The target is secondary thiamine-phosphate synthase, from bacteria.

Target sequence: MKTFQTLLKITTPKRGTYSITDKIEQCVKESGIQSGLCHVFCQHTSASLIITENADPTVREDIEYWMQKTILDGDPAYRHNYEGDDDMSGHIRSMITQSSQTLPVSNNRLNLGTWQGIFLYEHRTGRFERRLVVTTQGA

Starting nanobody, numbered sequentially along the chain: QLQLVESGGGLVQAGGSLRLSCTASGSFSDAGWFRQGPGKEREFVAFIRYYNGNTHYADSVKGRFTISRDNAKNTLYLQMNSLKSEDTAVYYCAADDKYGTGPEPVWGKGTRVTVSS

Co-folded model of the target and the binder:
């Protein structure tokens, strides 16, 4: 049983999705693990992780449209408003998505379905540095 | 931020062939081609997955179109054979930034393909 852990730092210039599939694949490759699990943890409360269709980018465009329509930036009803209009909405967006993903590893690669991409979802509108802990464990 | 520029569109006779190129300003990962015909919504054409090279096609183009890529040139291709009048559309490429340095998805501005009978 081997364990390999890496910190990824990702600069997010603005709100949106950022493909991290290839970065995670590199972590798995460097681990030398042939069969096991890869766990990804987003160390933030206003950024998160999603797995969604990677082939048709309009899927992610529609996801962002739905987020903006449903979870209003600067909703006047929000009590938490000191940190800007996108702070409380960022927390809510993170709450309804995932802080972590556990992915199967087979033959020293992620064993993803054909249409699955792994994305960091930046919910704030400004520039941030986001930290992801990638842990690969197995044989 | 990744930028994409399509080229290779033009007028072609039915049954003919055309090759589209999508040149990226940097490395890209998963990528595909889409098209929008006159009075129609944009539709999926072809997709290529970066890490295993697997390809997928809309039923309407399967067997006639081939997606490929040249990573050294940061270029995505669509080889279109046995063209039909219903293939007339503006063709767009879309891709994810390989290194995740900008928000996704990224679209090109399109290249027009007209198939005459």
């Amino acid at each position: 049983m081997k364990t390999f852990q890496t910190l990824l730092k990702i600069t997010t210039p603005k709100r949106g999705t950022y493909s991290i599939t290839d970065k995670i694949e590199q972590c798995v490759k460097e681990s030398g693990i042939q069969s096991g699990l890869c766990h990804v943890f987003c160390q933030h409360t206003s950024a998160s992780l999603i797995i969604t269709e990677n082939a048709d980018p309009t899927v992610r465009e529609d996801i962002e449209y739905w987020m903006q329509k449903t979870i209003l930036d600067g909703d006047p009803a929000y009590r938490h408003n000191y940190e800007g209009d996108d702070d409380m909405s960022g927390h809510i967006r993170s709450m309804i998505t995932q802080s972590s993903q556990t992915l199967p590893v087979s033959n020293n690669r992620l064993n993803l379905g054909t249409w699955q991409g792994i994305f960091l979802y930046e919910h704030r509108t400004g520039r941030f540095e986001r930290r992801l802990v990638v842990t690969t464990q197995g044989a | 931020q990744l930028q994409l520029v399509e080229s290779g569109g033009g007028l072609v006779q039915a049954g003919g062939s055309l090759r589209l190129s999508c040149t990226a300003s940097g490395s890209f990962s998963d990528a595909g081609w889409f098209r929008q015909g006159p009075g129609k919504e944009r539709e999926f054409v072809a997709f290529i997955r970066y890490y295993n090279g697997n390809t997928h096609y809309a039923d309407s183009v399967k067997g006639r179109f081939t997606i490929s890529r040249d990573n050294a040139k940061n270029t995505l291709y669509l080889q279109m054979n046995s063209l039909k009048s219903e293939d007339t559309a503006v063709y767009y490429c879309a891709a994810d930034d390989k290194y995740g340095t900008g928000p996704e998805p990224v679209w090109g501005k399109g290249t027009r393909v007209t198939v005459s009978s």

All structures and binding outcomes here are computed predictions, with no experimental measurement behind them.

## Design 1: E104G

The binder's E104 hydrogen-bonds through its backbone to target T17, rests against Y18 and S19, and bonds to the S19 backbone. E104G is predicted to strengthen binding to the target, and it becomes the working design.

Glycine keeps the backbone bonds to T17 and gives up the rest. Elsewhere, binder S29 gains a hydrogen bond to target D22, and binder F44 meets target W115. The useful part of position 104 seems to be its main chain, and removing the side chain may let the binder settle better.

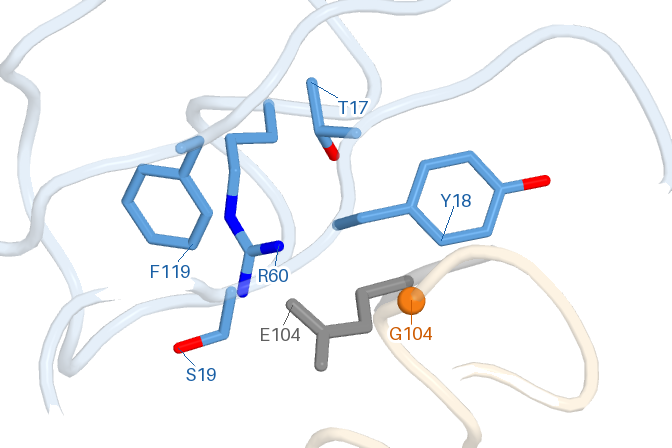
E104G near target T17, Y18 and S19, with the old side chain in gray, the new residue in orange and target residues in blue. In every panel, a dashed line is a polar contact in that particular model; some don't hold up in repeat predictions, and the text doesn't count them.

## Design 2: G102R + P103L

Binder G102 only grazes target P13 and Y18, while its neighbor P103 lies against target K14, R15, G16 and Y18. The variant's modelled grip on the target is far looser than before, so the working design is unchanged.

No reliable bound arrangement emerges. Glycine and proline both strongly influence backbone shape, so replacing them together may distort the loop, but neither mutation can be singled out.

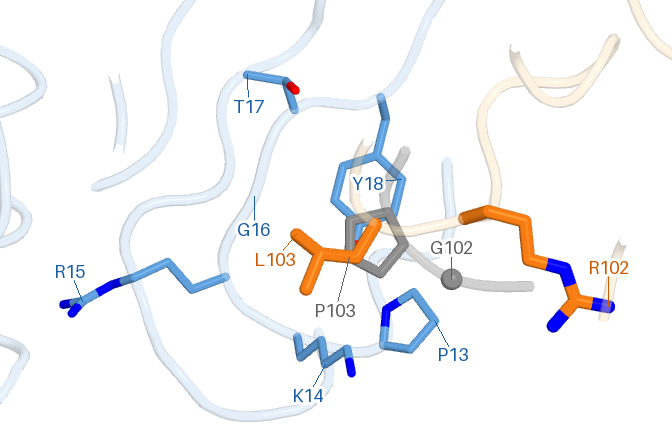
G102R + P103L beside the target stretch from P13 to Y18.

## Design 3: H56Y + P103S

Binder H56 sits against target T114 and W115, and binder P103 against target K14, R15, G16 and Y18. In silico, this variant's affinity declines relative to the working design, and it is set aside.

Y56 touches the same residues as the histidine. S103 keeps most of proline's contacts and hydrogen-bonds to the target R15 backbone, but binder G104 loses a backbone bond to target T17. Proline's rigidity may help hold its neighbor in register, although H56Y could also contribute to the decline.

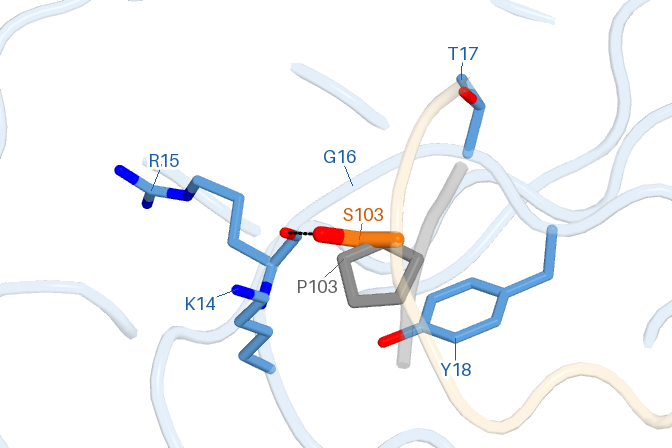
P103S with target K14, R15, G16, T17 and Y18.

## Design 4: Y51R + G100R

Binder Y51 lies against target E25 and Q26 and hydrogen-bonds to the E25 backbone, while binder G100 brushes target T11, P13 and Y18. For this variant, predicted affinity falls sharply, and neither mutation is kept.

The binder cannot be placed with confidence, so there are no new contacts to interpret. Losing the aromatic ring or crowding the loop at position 100 could each be responsible.

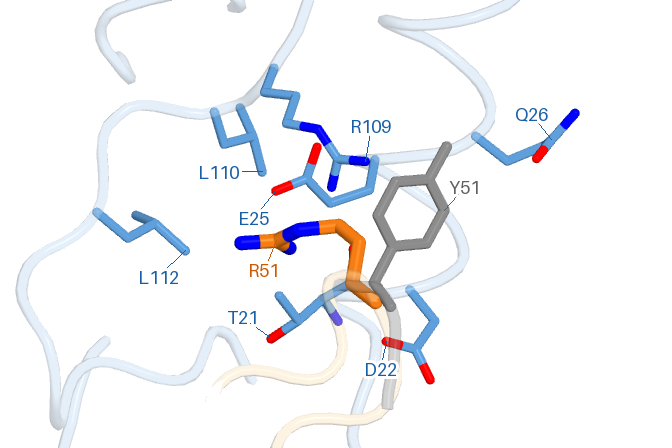
Y51R, laid onto the earlier design's pose, near target E25, Q26, R109 and L110.

## Design 5: A94I + G102T

Binder A94 touches target P57, and binder G102 makes glancing contact with target P13 and Y18. A94I + G102T is predicted to strengthen binding, and both mutations join E104G in the working design.

I94 still meets P57, and T102 only skims Y18. A larger hydrophobic side chain may cover the proline ring more fully, and threonine may stiffen the binder's loop. The contacts change too little to show which matters.

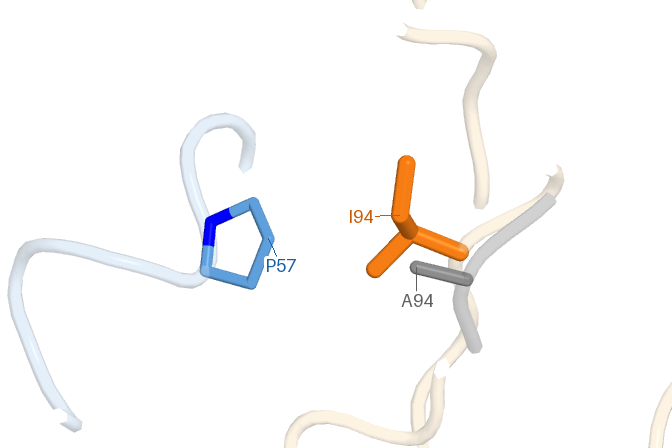
A94I next to target P57.

## Design 6: Y50S + Y99R

Binder Y50 leans on target D22, and binder Y99 hydrogen-bonds through its backbone to target K23. The variant's computed grip is tighter than before, and it takes over as the working design.

S50 now hydrogen-bonds to D22, while binder S29 loses its bond to that residue. R99 preserves the backbone link to K23. Binder Y51 also gains contact with target T21 and a hydrogen bond to the target L110 backbone. A small hydroxyl side chain plausibly suits the aspartate better than a bulky ring, though arginine's charge could also help near this acidic patch.

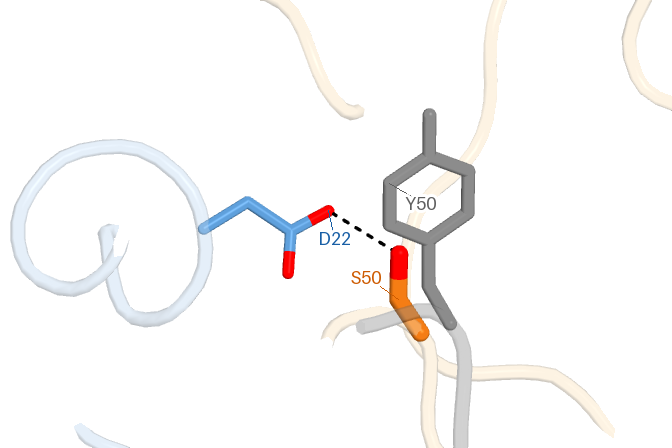
Y50S next to target D22.

## Design 7: D96M

Binder D96 touches target S19 and forms a salt bridge with target R60. In silico, the D96M variant's affinity drops far below that of the working design, so aspartate stays.

The prediction yields no trustworthy complex. Methionine has no charge to pair with R60, and the lost salt bridge is a likely cause, perhaps along with the longer side chain.

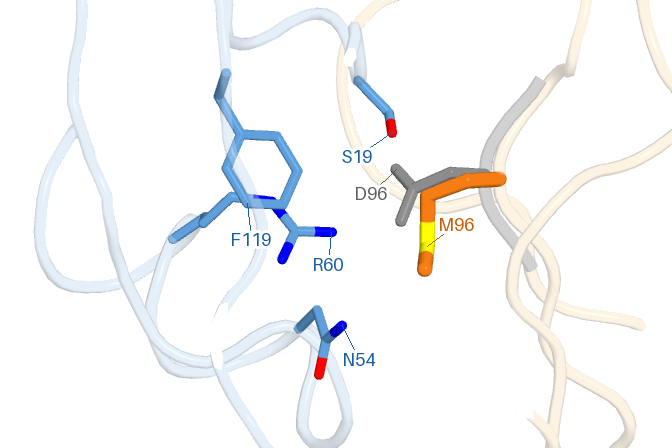
D96M among target S19, N54, R60 and F119.

## Design 8: S29E

Binder S29 now makes only marginal contact with target S19 and D22. For the S29E variant, predicted affinity stays about level, and the working design keeps serine.

E29 reaches both residues, hydrogen-bonding to S19 and to the D22 backbone. It also brings its negative charge close to that of D22, and binder Y51 loses its bond to target L110. The gains and costs appear to cancel.

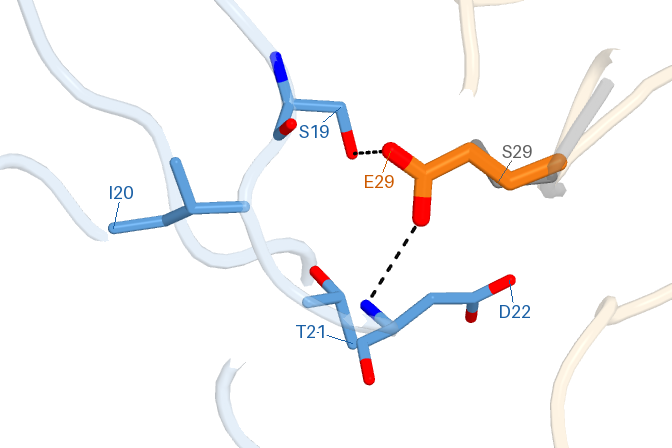
S29E beside target S19, I20, T21 and D22.

## Design 9: D96E

This mutation lengthens binder D96, the partner of target S19 and R60, by one methylene group. D96E is predicted to weaken binding greatly and is not carried forward.

E96 still touches S19 and forms the salt bridge with R60, so the contacts do not explain the loss. The longer side chain may have to strain to fit. Charge alone is evidently not enough here.

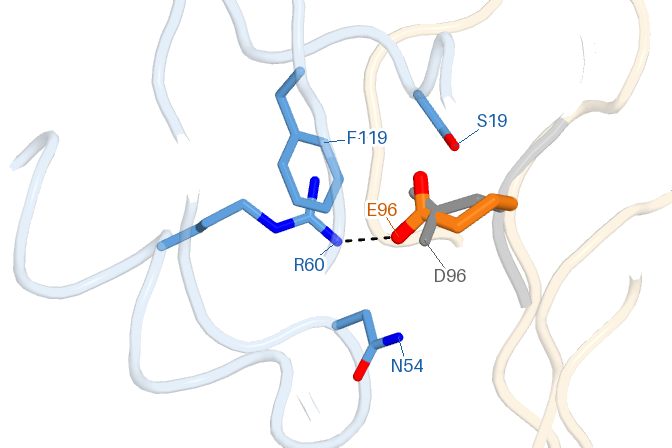
D96E with target S19, N54, R60 and F119.

## Design 10: H56L + D96Y

Binder H56 rests on target T114 and W115, while binder D96 contacts target S19 and pairs with R60. The variant's modelled grip is much looser than before, and the working design stands.

No dependable binding geometry is found. Tyrosine removes the charge and adds bulk at a position where methionine and glutamate each fare badly alone. That makes D96Y the likelier cause and leaves the effect of H56L unknown.

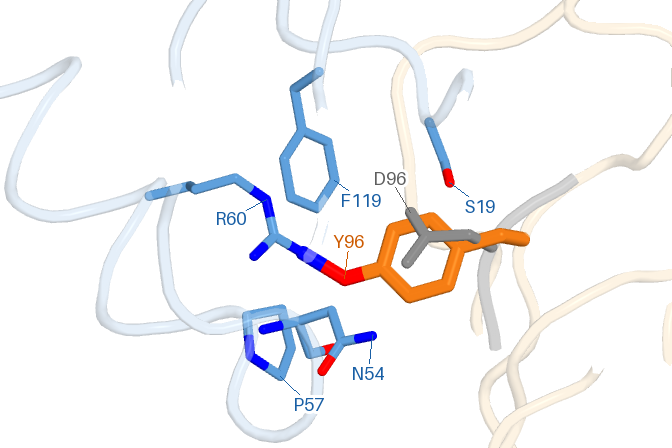
D96Y among target S19, N54, P57, R60 and F119.

## Design 11: R49F + K98D

Binder R49 hydrogen-bonds to the backbone of target G113, T114 and Q116, and binder K98 lies against target D22. In silico, affinity declines steeply relative to the working design, and both mutations are dropped.

F49 contacts target N54, T114 and W115, but its ring cannot supply arginine's hydrogen bonds, and binder F47 loses touch with W115. D98 gains a backbone bond to target K23 while placing a negative charge beside D22. Both the missing bonds and the repulsion could contribute.

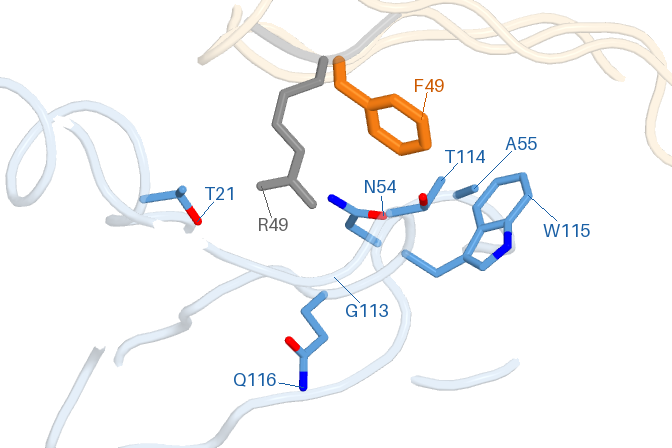
R49F near target N54 and the G113 to Q116 segment.

## Design 12: R49T + G104K

Binder R49 holds the target backbone at G113, T114 and Q116, and binder G104 bonds through its main chain to target T17. For this variant, computed affinity falls a long way, so the working design is retained.

T49 scarcely reaches target N54 and T114, and K104 only brushes T17. Binder P103 picks up a backbone bond to T17, but binder W107 loses its hydrogen bond to target E61. Separate anchors are disturbed at once, which probably explains the size of the loss without showing each mutation's share.

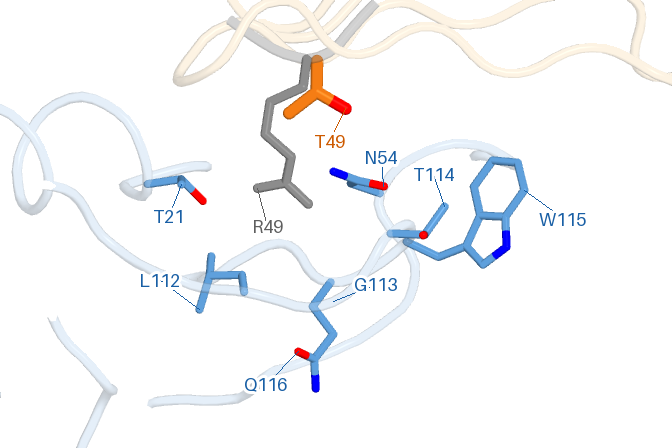
R49T with target N54, G113, T114, W115 and Q116.

## Design 13: D30L + H56W

Binder D30 hydrogen-bonds to target N54 and sits near the like-charged target D22, while binder H56 contacts target T114 and W115. D30L + H56W is expected to weaken binding severely, and neither mutation is adopted.

The variant has no convincing docked position. Leucine would relieve the repulsion but forfeit the hydrogen bond, and tryptophan may be too large for position 56. These effects cannot be separated here.

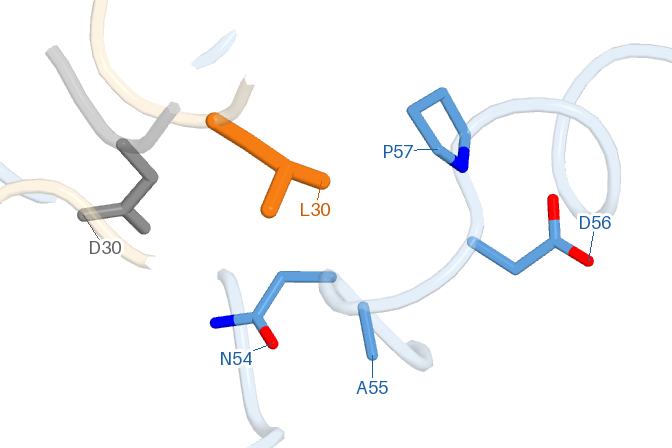
D30L beside target N54, A55, D56 and P57.

## Design 14: S29I + I94T

Binder S29 lightly touches target S19 and D22, and binder I94 sits against target P57. The variant's predicted grip is far looser than before, leaving the working design as it is.

I29 now presses against D22, and T94 still meets P57, so the contacts offer no clear explanation. One possibility is mismatched chemistry, with a hydrophobic group beside a carboxylate at one site and a hydroxyl against a nonpolar ring at the other.

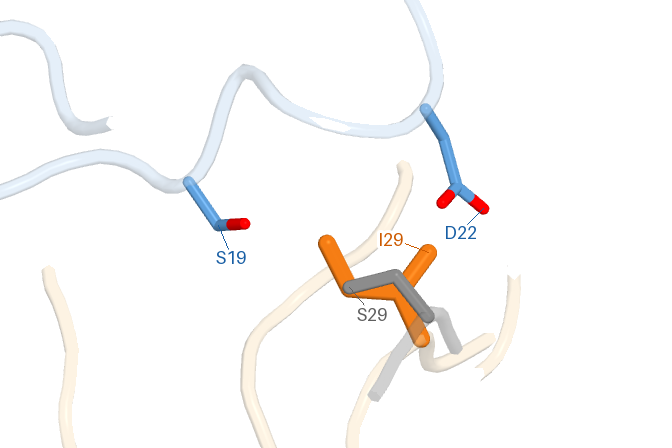
S29I near target S19 and D22.

## Design 15: R49N

Binder R49, which bonds to the backbone of target G113, T114 and Q116, is here changed alone. In silico, the R49N variant's affinity declines relative to the working design, so arginine remains.

N49 keeps the bond to T114 but not those to G113 and Q116. Binder F34 also loses contact with target A55, and binder F44 with target W115. Asparagine can donate hydrogen bonds but seems too short to span this loop as arginine does.

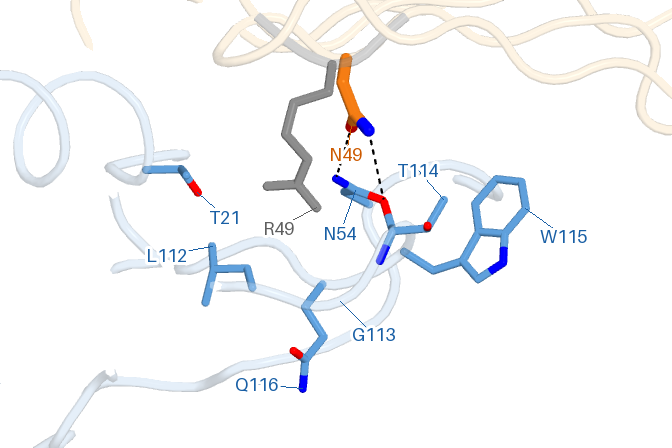
R49N beside target G113, T114, W115 and Q116.

## Design 16: F47R + T102S

Binder F47 lies across target N54, A55 and W115, while binder T102 just grazes target Y18. For this variant, predicted affinity falls far below that of the working design, and the pair is discarded.

R47 hydrogen-bonds to N54 and the target T114 backbone and still touches W115, but no longer A55. Binder Y51 exchanges its contacts with target T21 and the L110 backbone for one with L112. Since S102 remains as peripheral as threonine, the loss of the aromatic ring at 47 is the more plausible cause, though it is not tested alone.

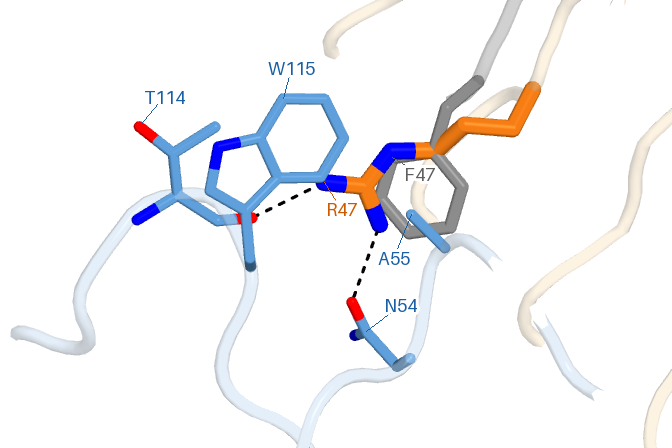
F47R among target N54, A55, T114 and W115.

## The best design and what the target favors

Design 6 ranks highest, carrying Y50S + A94I + Y99R + G102T + E104G. Its predicted binding is far better than that of the starting nanobody, and its interface is modelled with moderate confidence.

Final sequence: QLQLVESGGGLVQAGGSLRLSCTASGSFSDAGWFRQGPGKEREFVAFIRSYNGNTHYADSVKGRFTISRDNAKNTLYLQMNSLKSEDTAVYYCIADDKRGTTPGPVWGKGTRVTVSS

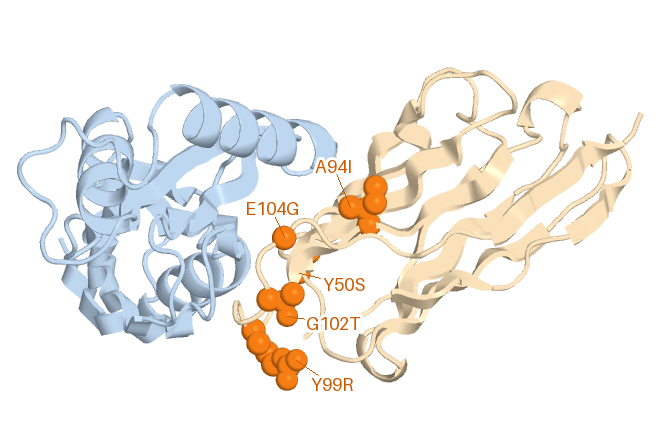
The whole final complex, with the target in pale blue, the binder in pale orange and the side chains that differ from the start as orange spheres.

The clearest preferences come from single mutations. The predictions favor aspartate at binder position 96, facing target R60, where both charge and length appear to matter. At 49 they favor arginine, which reaches the backbone of target G113, T114 and Q116. At 104 they prefer glycine to glutamate, with the main chain bonded to target T17.

Evidence from paired mutations is less certain. It points to an aromatic ring at binder 47 against target A55 and W115, a hydrophobic side chain at 94 against target P57, a small hydrogen-bond donor at 50 for target D22, and proline at 103 beside target Y18. Binder D30, Y51, H56 and K98 are reasonable to keep, as are R99 and T102, although none is tested alone. Binder F34, P105 and W107 also surround target P57 but are never varied.

The predictions argue against longer or uncharged residues at binder 96, shorter or nonpolar ones at 49 and, more tentatively, bulky substitutions in the loop from 100 to 104. Extra negative charge near target D22 brings no predicted benefit. Overall, they favor preserving the backbone hydrogen bonds and nonpolar packing over adding new polar contacts at their expense.